Researcher: The target is a bacterial RelE/ParE family toxin from a type II toxin-antitoxin system, and the binder is an antibody Fv, numbered sequentially along each chain.

Target: MSYQIIFDKTIRHQIRCLPAHIKTIAKQQIALLSDNPRPQKSKELTGHPNYYRMWLGANHRLVWHIFDDEKAIEIEYVGPK

Starting binder: VH: QVQLQESGPGLVKPSETLSLTCTVSGFSVGSHFGHWVRQAPGKGLEWLGVIHKGGRTYYNTPFTSRLTISVDTSKNQFSLKLSSVTAADTAVYYCAREHTNALDHWGQGTLVTVSS VL: EIVLTQSPDFQSVTPKEKVTITCRASQSVGKALHWYQQKPDQSPKLLIKHASTLQSGIPSRFSGSGSGTDFTLTINSLEAEDAATYYCQQSDDRPWTFGQGTKLEIK

Where is the site?

Modeller: It spans target strand residues I6, Y51, F67, A72, E74 and E76, helical K9, R12 and E70, and nearby loops. The structures and every shift in binding are predictions, not measurements.

At the start, the heavy CDR-H3 loop lies against target I6, F67 and E70. Light D92, D93 and K49 form salt bridges with target R12, K9 and E70, respectively.

Researcher: My colleague thinks light G30->R binds more poorly than the start. Is that so?

Modeller: No, it is predicted to bind more strongly, and it becomes the template, the design that later changes build on. This CDR-L1 glycine has no steady contact, whereas arginine lies against target R12. That packing may outweigh the repulsion between their positive charges. Meanwhile, light H50 loses contact with target Q4 and I6.

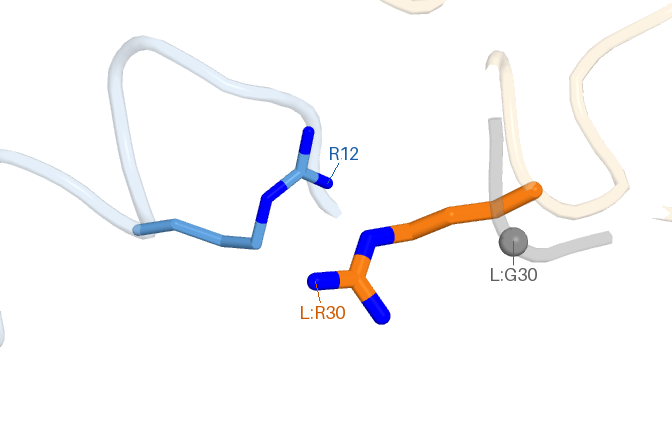
Light G30->R beside target R12, with the old residue gray, the new side chain orange and the target blue. Here and below, any dashes link polar atoms that lie close in one sampled model; the text counts only contacts that most of the models share.

Researcher: Does light R30->D make the association less stable?

Modeller: Yes, the modelled association is less stable, so arginine stays. Aspartate replaces the packing against target R12 with a salt bridge, while light H50 regains target I6 and light D92 adds a hydrogen bond to the target K9 backbone. These gains do not explain the decline; perhaps a long side chain matters more here than opposite charge.

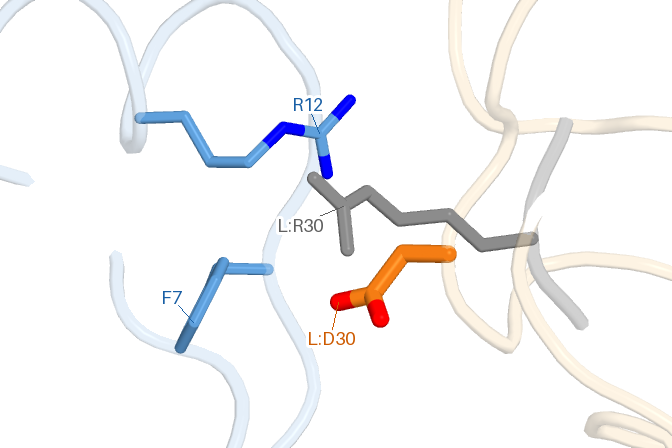
Light R30->D with target F7 and R12.

Researcher: If the template acquires heavy S31->R/T100->L, which way does binding move?

Modeller: Downward, by prediction, so neither is kept. In CDR-H1, heavy position 31 trades glancing contact with target Y51 and H65 for equally faint contact with H48. In CDR-H3, leucine keeps threonine's contacts with target F67 and E70 and adds I6 and A72. Contacts shift both ways elsewhere, with losses including the heavy N101 backbone hydrogen bond to target E74 and heavy K53's packing against target Y51. Neither change can be blamed alone.

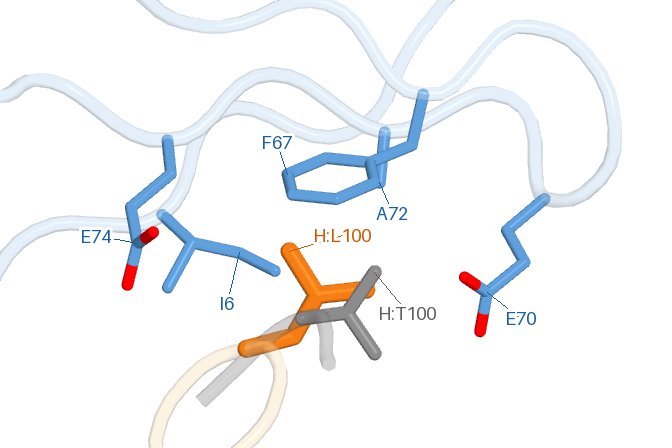
Heavy T100->L among target I6, F67, E70, A72 and E74.

Researcher: Is the heavy S31->D/light K49->R design a stronger binder?

Modeller: No, it is predicted to be far weaker and is dropped. Heavy S31 only grazes the target, while light K49, in the framework, pairs with target E70. Arginine preserves that charge with a different shape, but the design has no reliable placement on the target, so the cause is unclear.

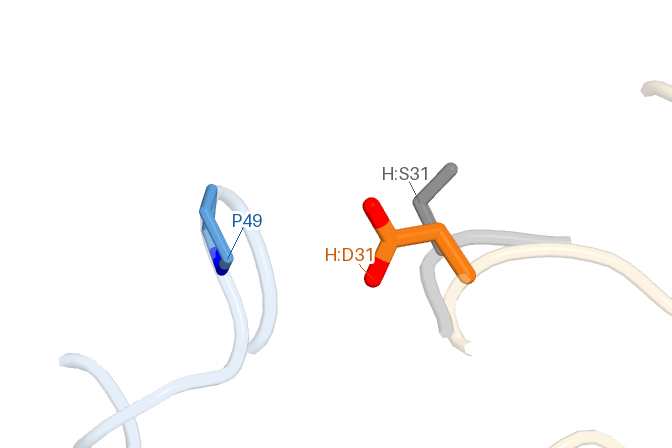
Heavy S31->D near target P49.

Researcher: Does heavy H99->N/light D92->W improve binding?

Modeller: No, computed binding is much worse, and the template stands. Heavy H99 rests against target F67 and E70 and hydrogen-bonds to D69. Light D92, in CDR-L3, has a backbone-to-backbone hydrogen bond with target K9 besides its bridge to R12. Losing the histidine ring or the acid could hurt, though the new contacts are uncertain.

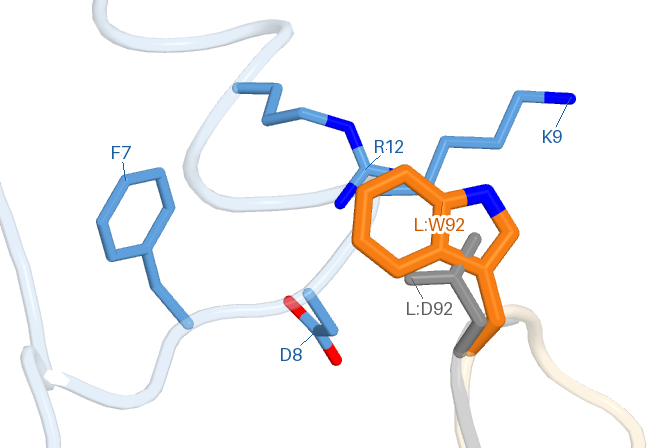
Light D92->W laid onto the earlier design's pose, with target F7, D8, K9 and R12.

Researcher: My colleague expects heavy H99->K/T100->R to bind more poorly than the template. Do you agree?

Modeller: Yes, far more poorly in the prediction, so it is set aside. Positive charges might seem suited to target D69 and E70, but no dependable bound arrangement emerges. Both original residues lie against target F67, and two long, charged side chains may suit that aromatic surface badly.

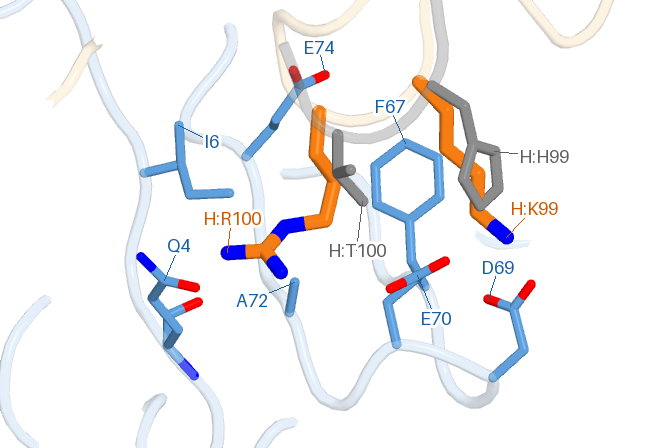
Heavy H99->K/T100->R laid onto the earlier design's pose, with target residues including F67, D69, E70 and E74.

Researcher: Does light S91->F/R94->P destabilize the association?

Modeller: Yes, it is expected to be much less stable, and neither change carries forward. In CDR-L3, light S91 only brushes target D8, and light R94 has no steady partner. A bulky ring or proline's restricted backbone could distort the loop carrying light D92 and D93, but there is no trustworthy structure to confirm that.

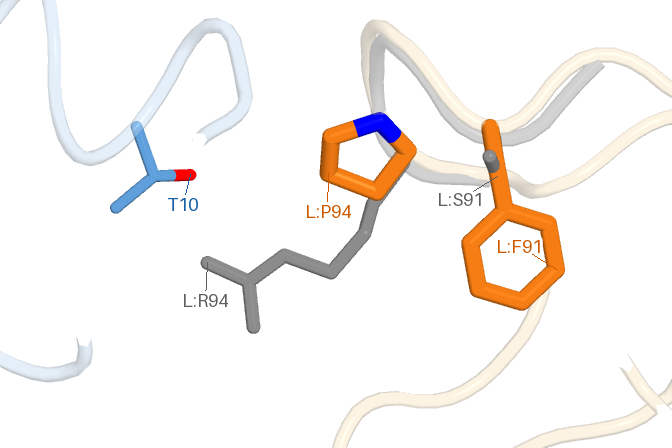
Light S91->F/R94->P laid onto the earlier design's pose, near target T10.

Researcher: Suppose the template takes heavy T100->M/light K49->N. Where does binding go?

Modeller: Down, according to the prediction, so the template is unchanged. Asparagine cannot keep light K49's salt bridge to target E70, and methionine lengthens the side chain facing target F67 and E70. The lost charge is a plausible cause, but the placement is uncertain and the two effects are not separated.

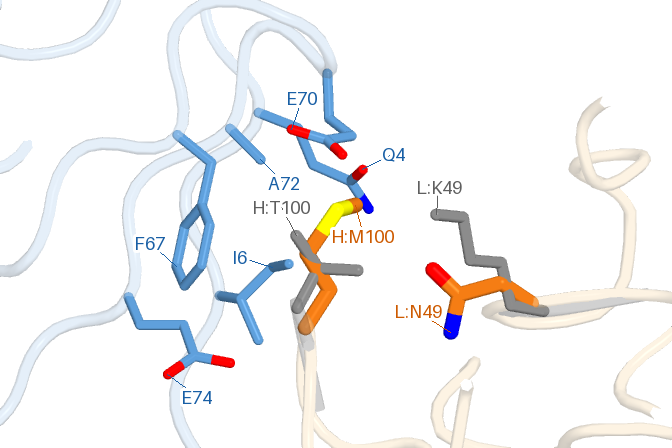
Heavy T100->M/light K49->N with target residues including I6, F67, E70 and A72.

Researcher: Does heavy K53->H/light D92->R make a stronger binder?

Modeller: No, a far weaker one as modelled, and it is not kept. Heavy K53, in CDR-H2, lies against and hydrogen-bonds to target Y51 and pairs with E76. Histidine is shorter and mostly neutral, while arginine at light 92 reverses the charge facing target R12. Both salt bridges are probably lost, although the new geometry is unresolved.

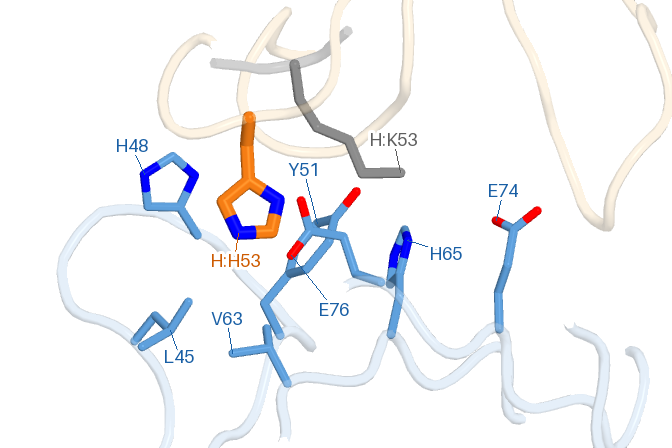
Heavy K53->H with target residues including H48, Y51 and E76.

Researcher: Is binding improved by heavy G54->F/light D92->F?

Modeller: No, predicted binding falls sharply, so both are discarded. Heavy G54 has no lasting target contact, and a ring there may strain CDR-H2. Phenylalanine at light 92 cannot form aspartate's salt bridge with target R12. Where either ring would settle is unclear.

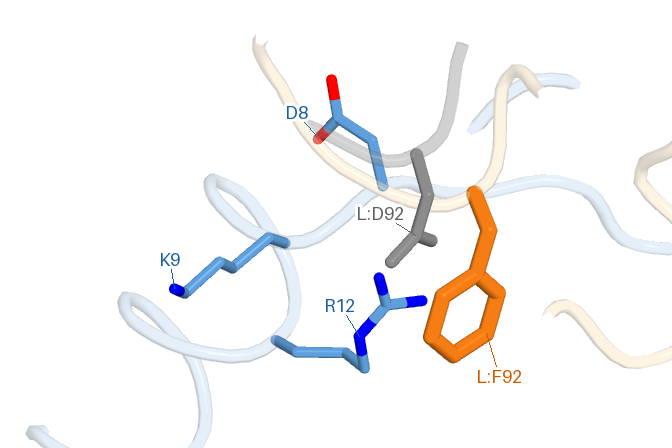
Light D92->F beside target D8, K9 and R12.

Researcher: Is my colleague justified in thinking light D92->I/R94->Y binds more poorly?

Modeller: Yes, it is computed to bind far more poorly, and the template stays. Tyrosine replaces a residue with no steady contact, while isoleucine removes the acid facing target R12. No reliable complex results. Every replacement of light D92 so far fares badly, which suggests the acid matters, though each comes with another change.

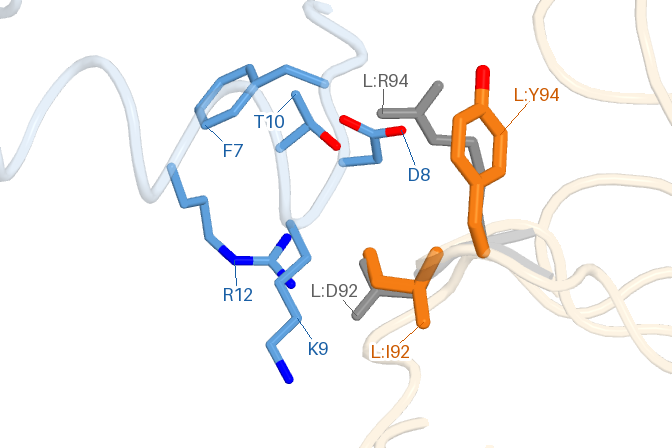
Light D92->I/R94->Y laid onto the earlier design's pose, with target residues including K9, T10 and R12.

Researcher: Is the association less stable with light R30->Q/R94->T?

Modeller: Yes, much less stable by prediction, so both arginines remain. Glutamine may not reproduce light R30's packing against target R12, or light R94 may support its loop despite lacking a steady partner. The design's placement is too uncertain to tell.

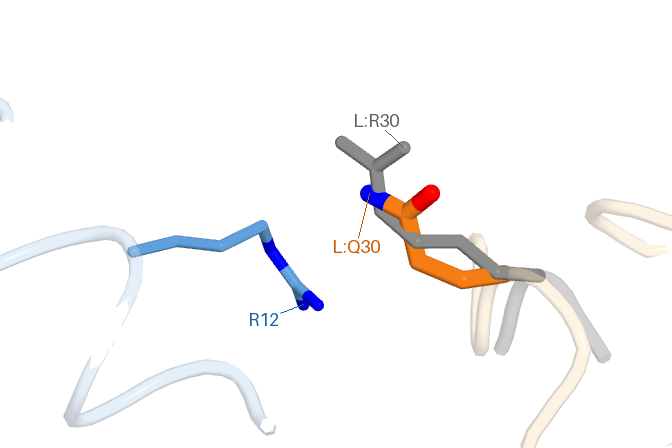
Light R30->Q beside target R12.

Researcher: If the template gains heavy N101->M, in which direction does binding move?

Modeller: Upward in the prediction, making this the new template. The CDR-H3 asparagine touches target I6 and makes a backbone hydrogen bond to E74. Methionine lacks that bond but lies across target I6, F7, D8 and E74, so the broader fit of a flexible, nonpolar side chain may explain the gain. Light H50 also regains target Q4 and I6, while heavy H99 loses its hydrogen bond to target D69.

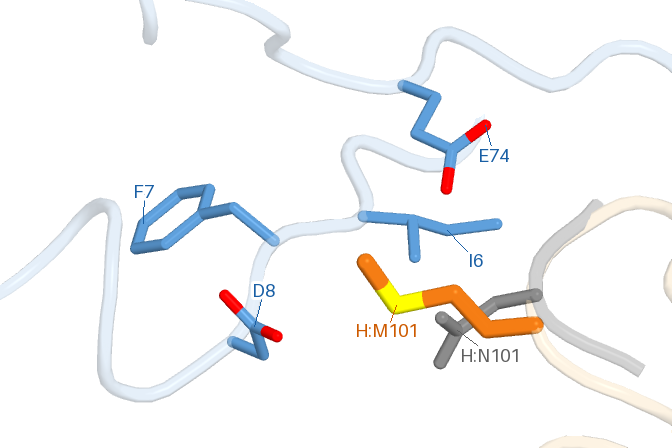
Heavy N101->M with target I6, F7, D8 and E74.

Researcher: Is heavy K53->L/T100->M a stronger binder?

Modeller: Yes, it is predicted to be stronger, and both changes join the template. Leucine gives up lysine's hydrogen bond to target Y51 but nestles against both H48 and Y51. At heavy 100, where threonine now contacts only target F67, methionine also reaches I6, E70 and A72. Heavy G30 and S31 gain backbone hydrogen bonds to target H48 and Y51, respectively, and the serine meets target P49, though light H50 loses its contacts.

Wider nonpolar packing plausibly helps. Yet the same methionine appears in the losing design with light K49->N, so its company seems to matter.

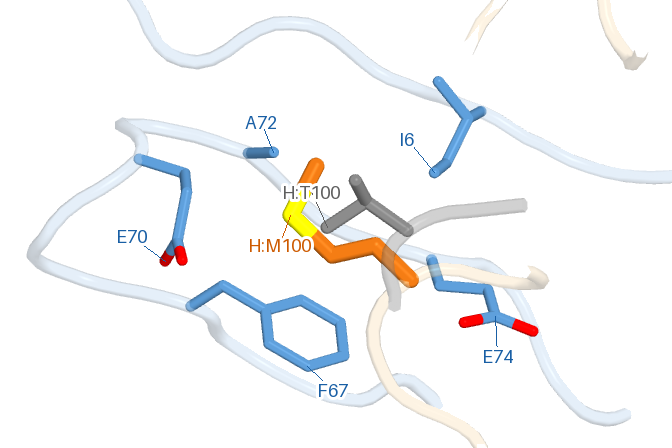
Heavy T100->M among target I6, F67, E70, A72 and E74.

Researcher: Does light S91->M improve binding?

Modeller: No, modelled binding is far worse, so serine stays. Both residues merely skim target D8, and the contacts do not explain the drop. Together with the phenylalanine design, it suggests that this position has little room for bulk.

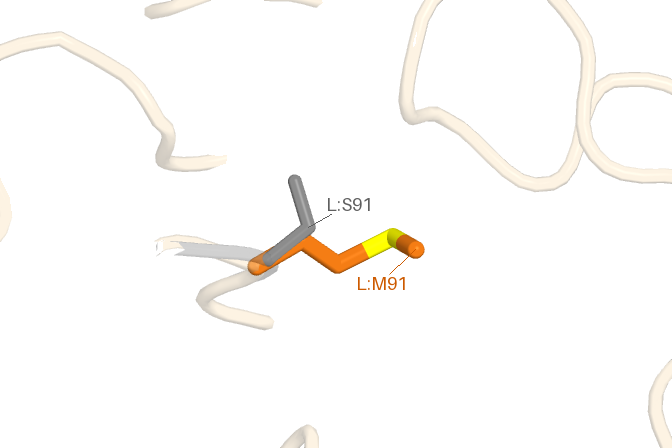
Light S91->M, with no target residue close enough to be drawn.

Researcher: My colleague suspects heavy G30->N/F33->K binds more poorly than the template. What is your view?

Modeller: It is expected to bind more strongly, and both CDR-H1 changes carry forward. Asparagine keeps glycine's backbone hydrogen bond to target H48 and adds packing there. Lysine exchanges phenylalanine's contact with target Y51 and E76 for salt bridges to E74 and E76, a natural match for those neighbouring acids. Light H50 regains target I6, and heavy S31 loses target P49. Either change, or both, could supply the gain.

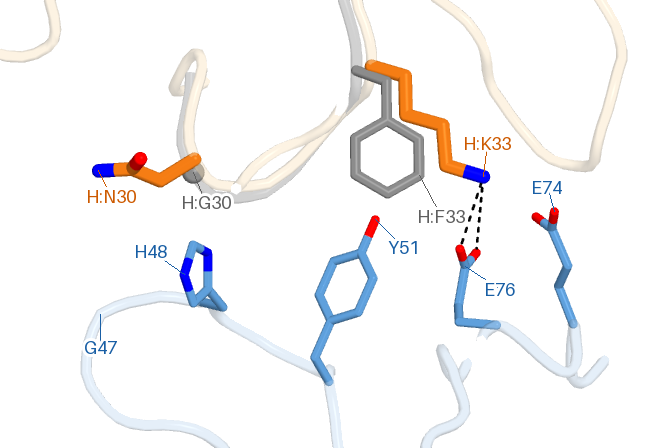
Heavy G30->N/F33->K with target G47, H48, Y51, E74 and E76.

Researcher: Does heavy E98->K/M101->H make the association less stable?

Modeller: Yes, predicted stability falls, so neither is adopted. In CDR-H3, lysine turns heavy E98's like-charge approach to target E74 into a salt bridge. However, heavy K33 loses its own bridge to that acid, and heavy H99 loses a hydrogen bond to target E70. The lysines may compete for one partner. Histidine touches the same residues as methionine but, being more polar, may suit them less well.

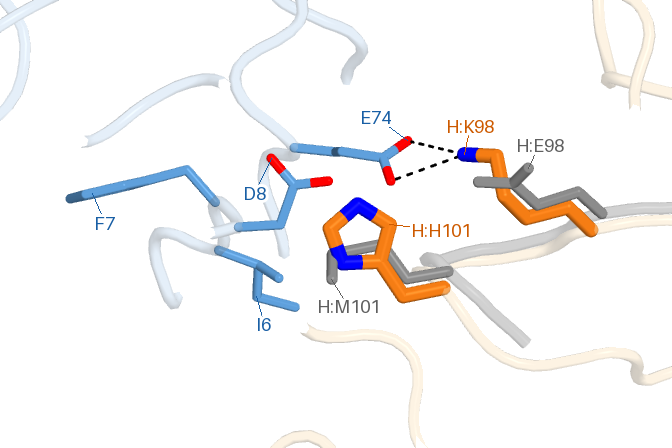
Heavy E98->K/M101->H with target I6, F7, D8 and E74.

Researcher: Which design is best overall?

Modeller: The one carrying heavy G30->N/F33->K/K53->L/T100->M/N101->M and light G30->R. It is predicted to bind far better than the start, with a confidently modelled interface.

Final binder: VH: QVQLQESGPGLVKPSETLSLTCTVSGFSVNSHKGHWVRQAPGKGLEWLGVIHLGGRTYYNTPFTSRLTISVDTSKNQFSLKLSSVTAADTAVYYCAREHMMALDHWGQGTLVTVSS VL: EIVLTQSPDFQSVTPKEKVTITCRASQSVRKALHWYQQKPDQSPKLLIKHASTLQSGIPSRFSGSGSGTDFTLTINSLEAEDAATYYCQQSDDRPWTFGQGTKLEIK

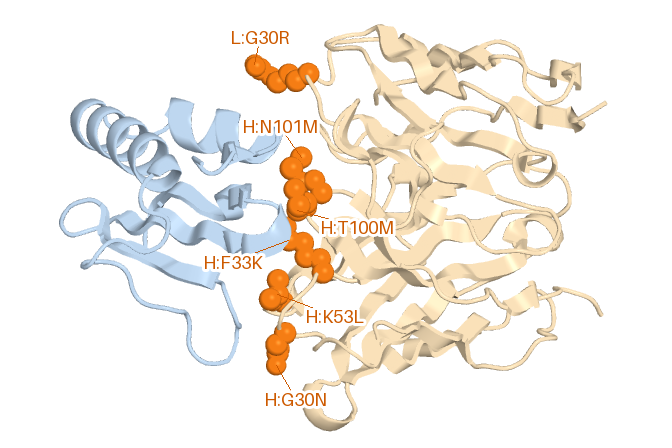
The whole final complex, with the target pale blue, the binder pale orange and side chains that differ from the start as orange spheres.

Researcher: What does this target want from a binder?

Modeller: The predictions favor long, nonpolar side chains at heavy 100 and 101, covering the target around F67, A72, I6 and F7, beside heavy H99 on target F67 and E70. They favor lysine at heavy 33 for target E74 and E76, and leucine at heavy 53 with asparagine at heavy 30 for the target's H48 and Y51 patch, although those changes are only assessed in pairs.

On the light chain, they favor arginine at 30 against target R12, acids at 92 and 93 facing target R12 and K9, and lysine at 49 facing target E70. Light R94, which hydrogen-bonds to target T10 in the final design, also seems worth keeping.

They disfavor bulk at light 91 and, on the evidence of paired changes, losing the acid at light 92 or putting charges at heavy 31, 99 and 100. A new salt bridge is not enough by itself: the designs with aspartate at light 30 and lysine at heavy 98 each form one, yet are predicted to bind less well.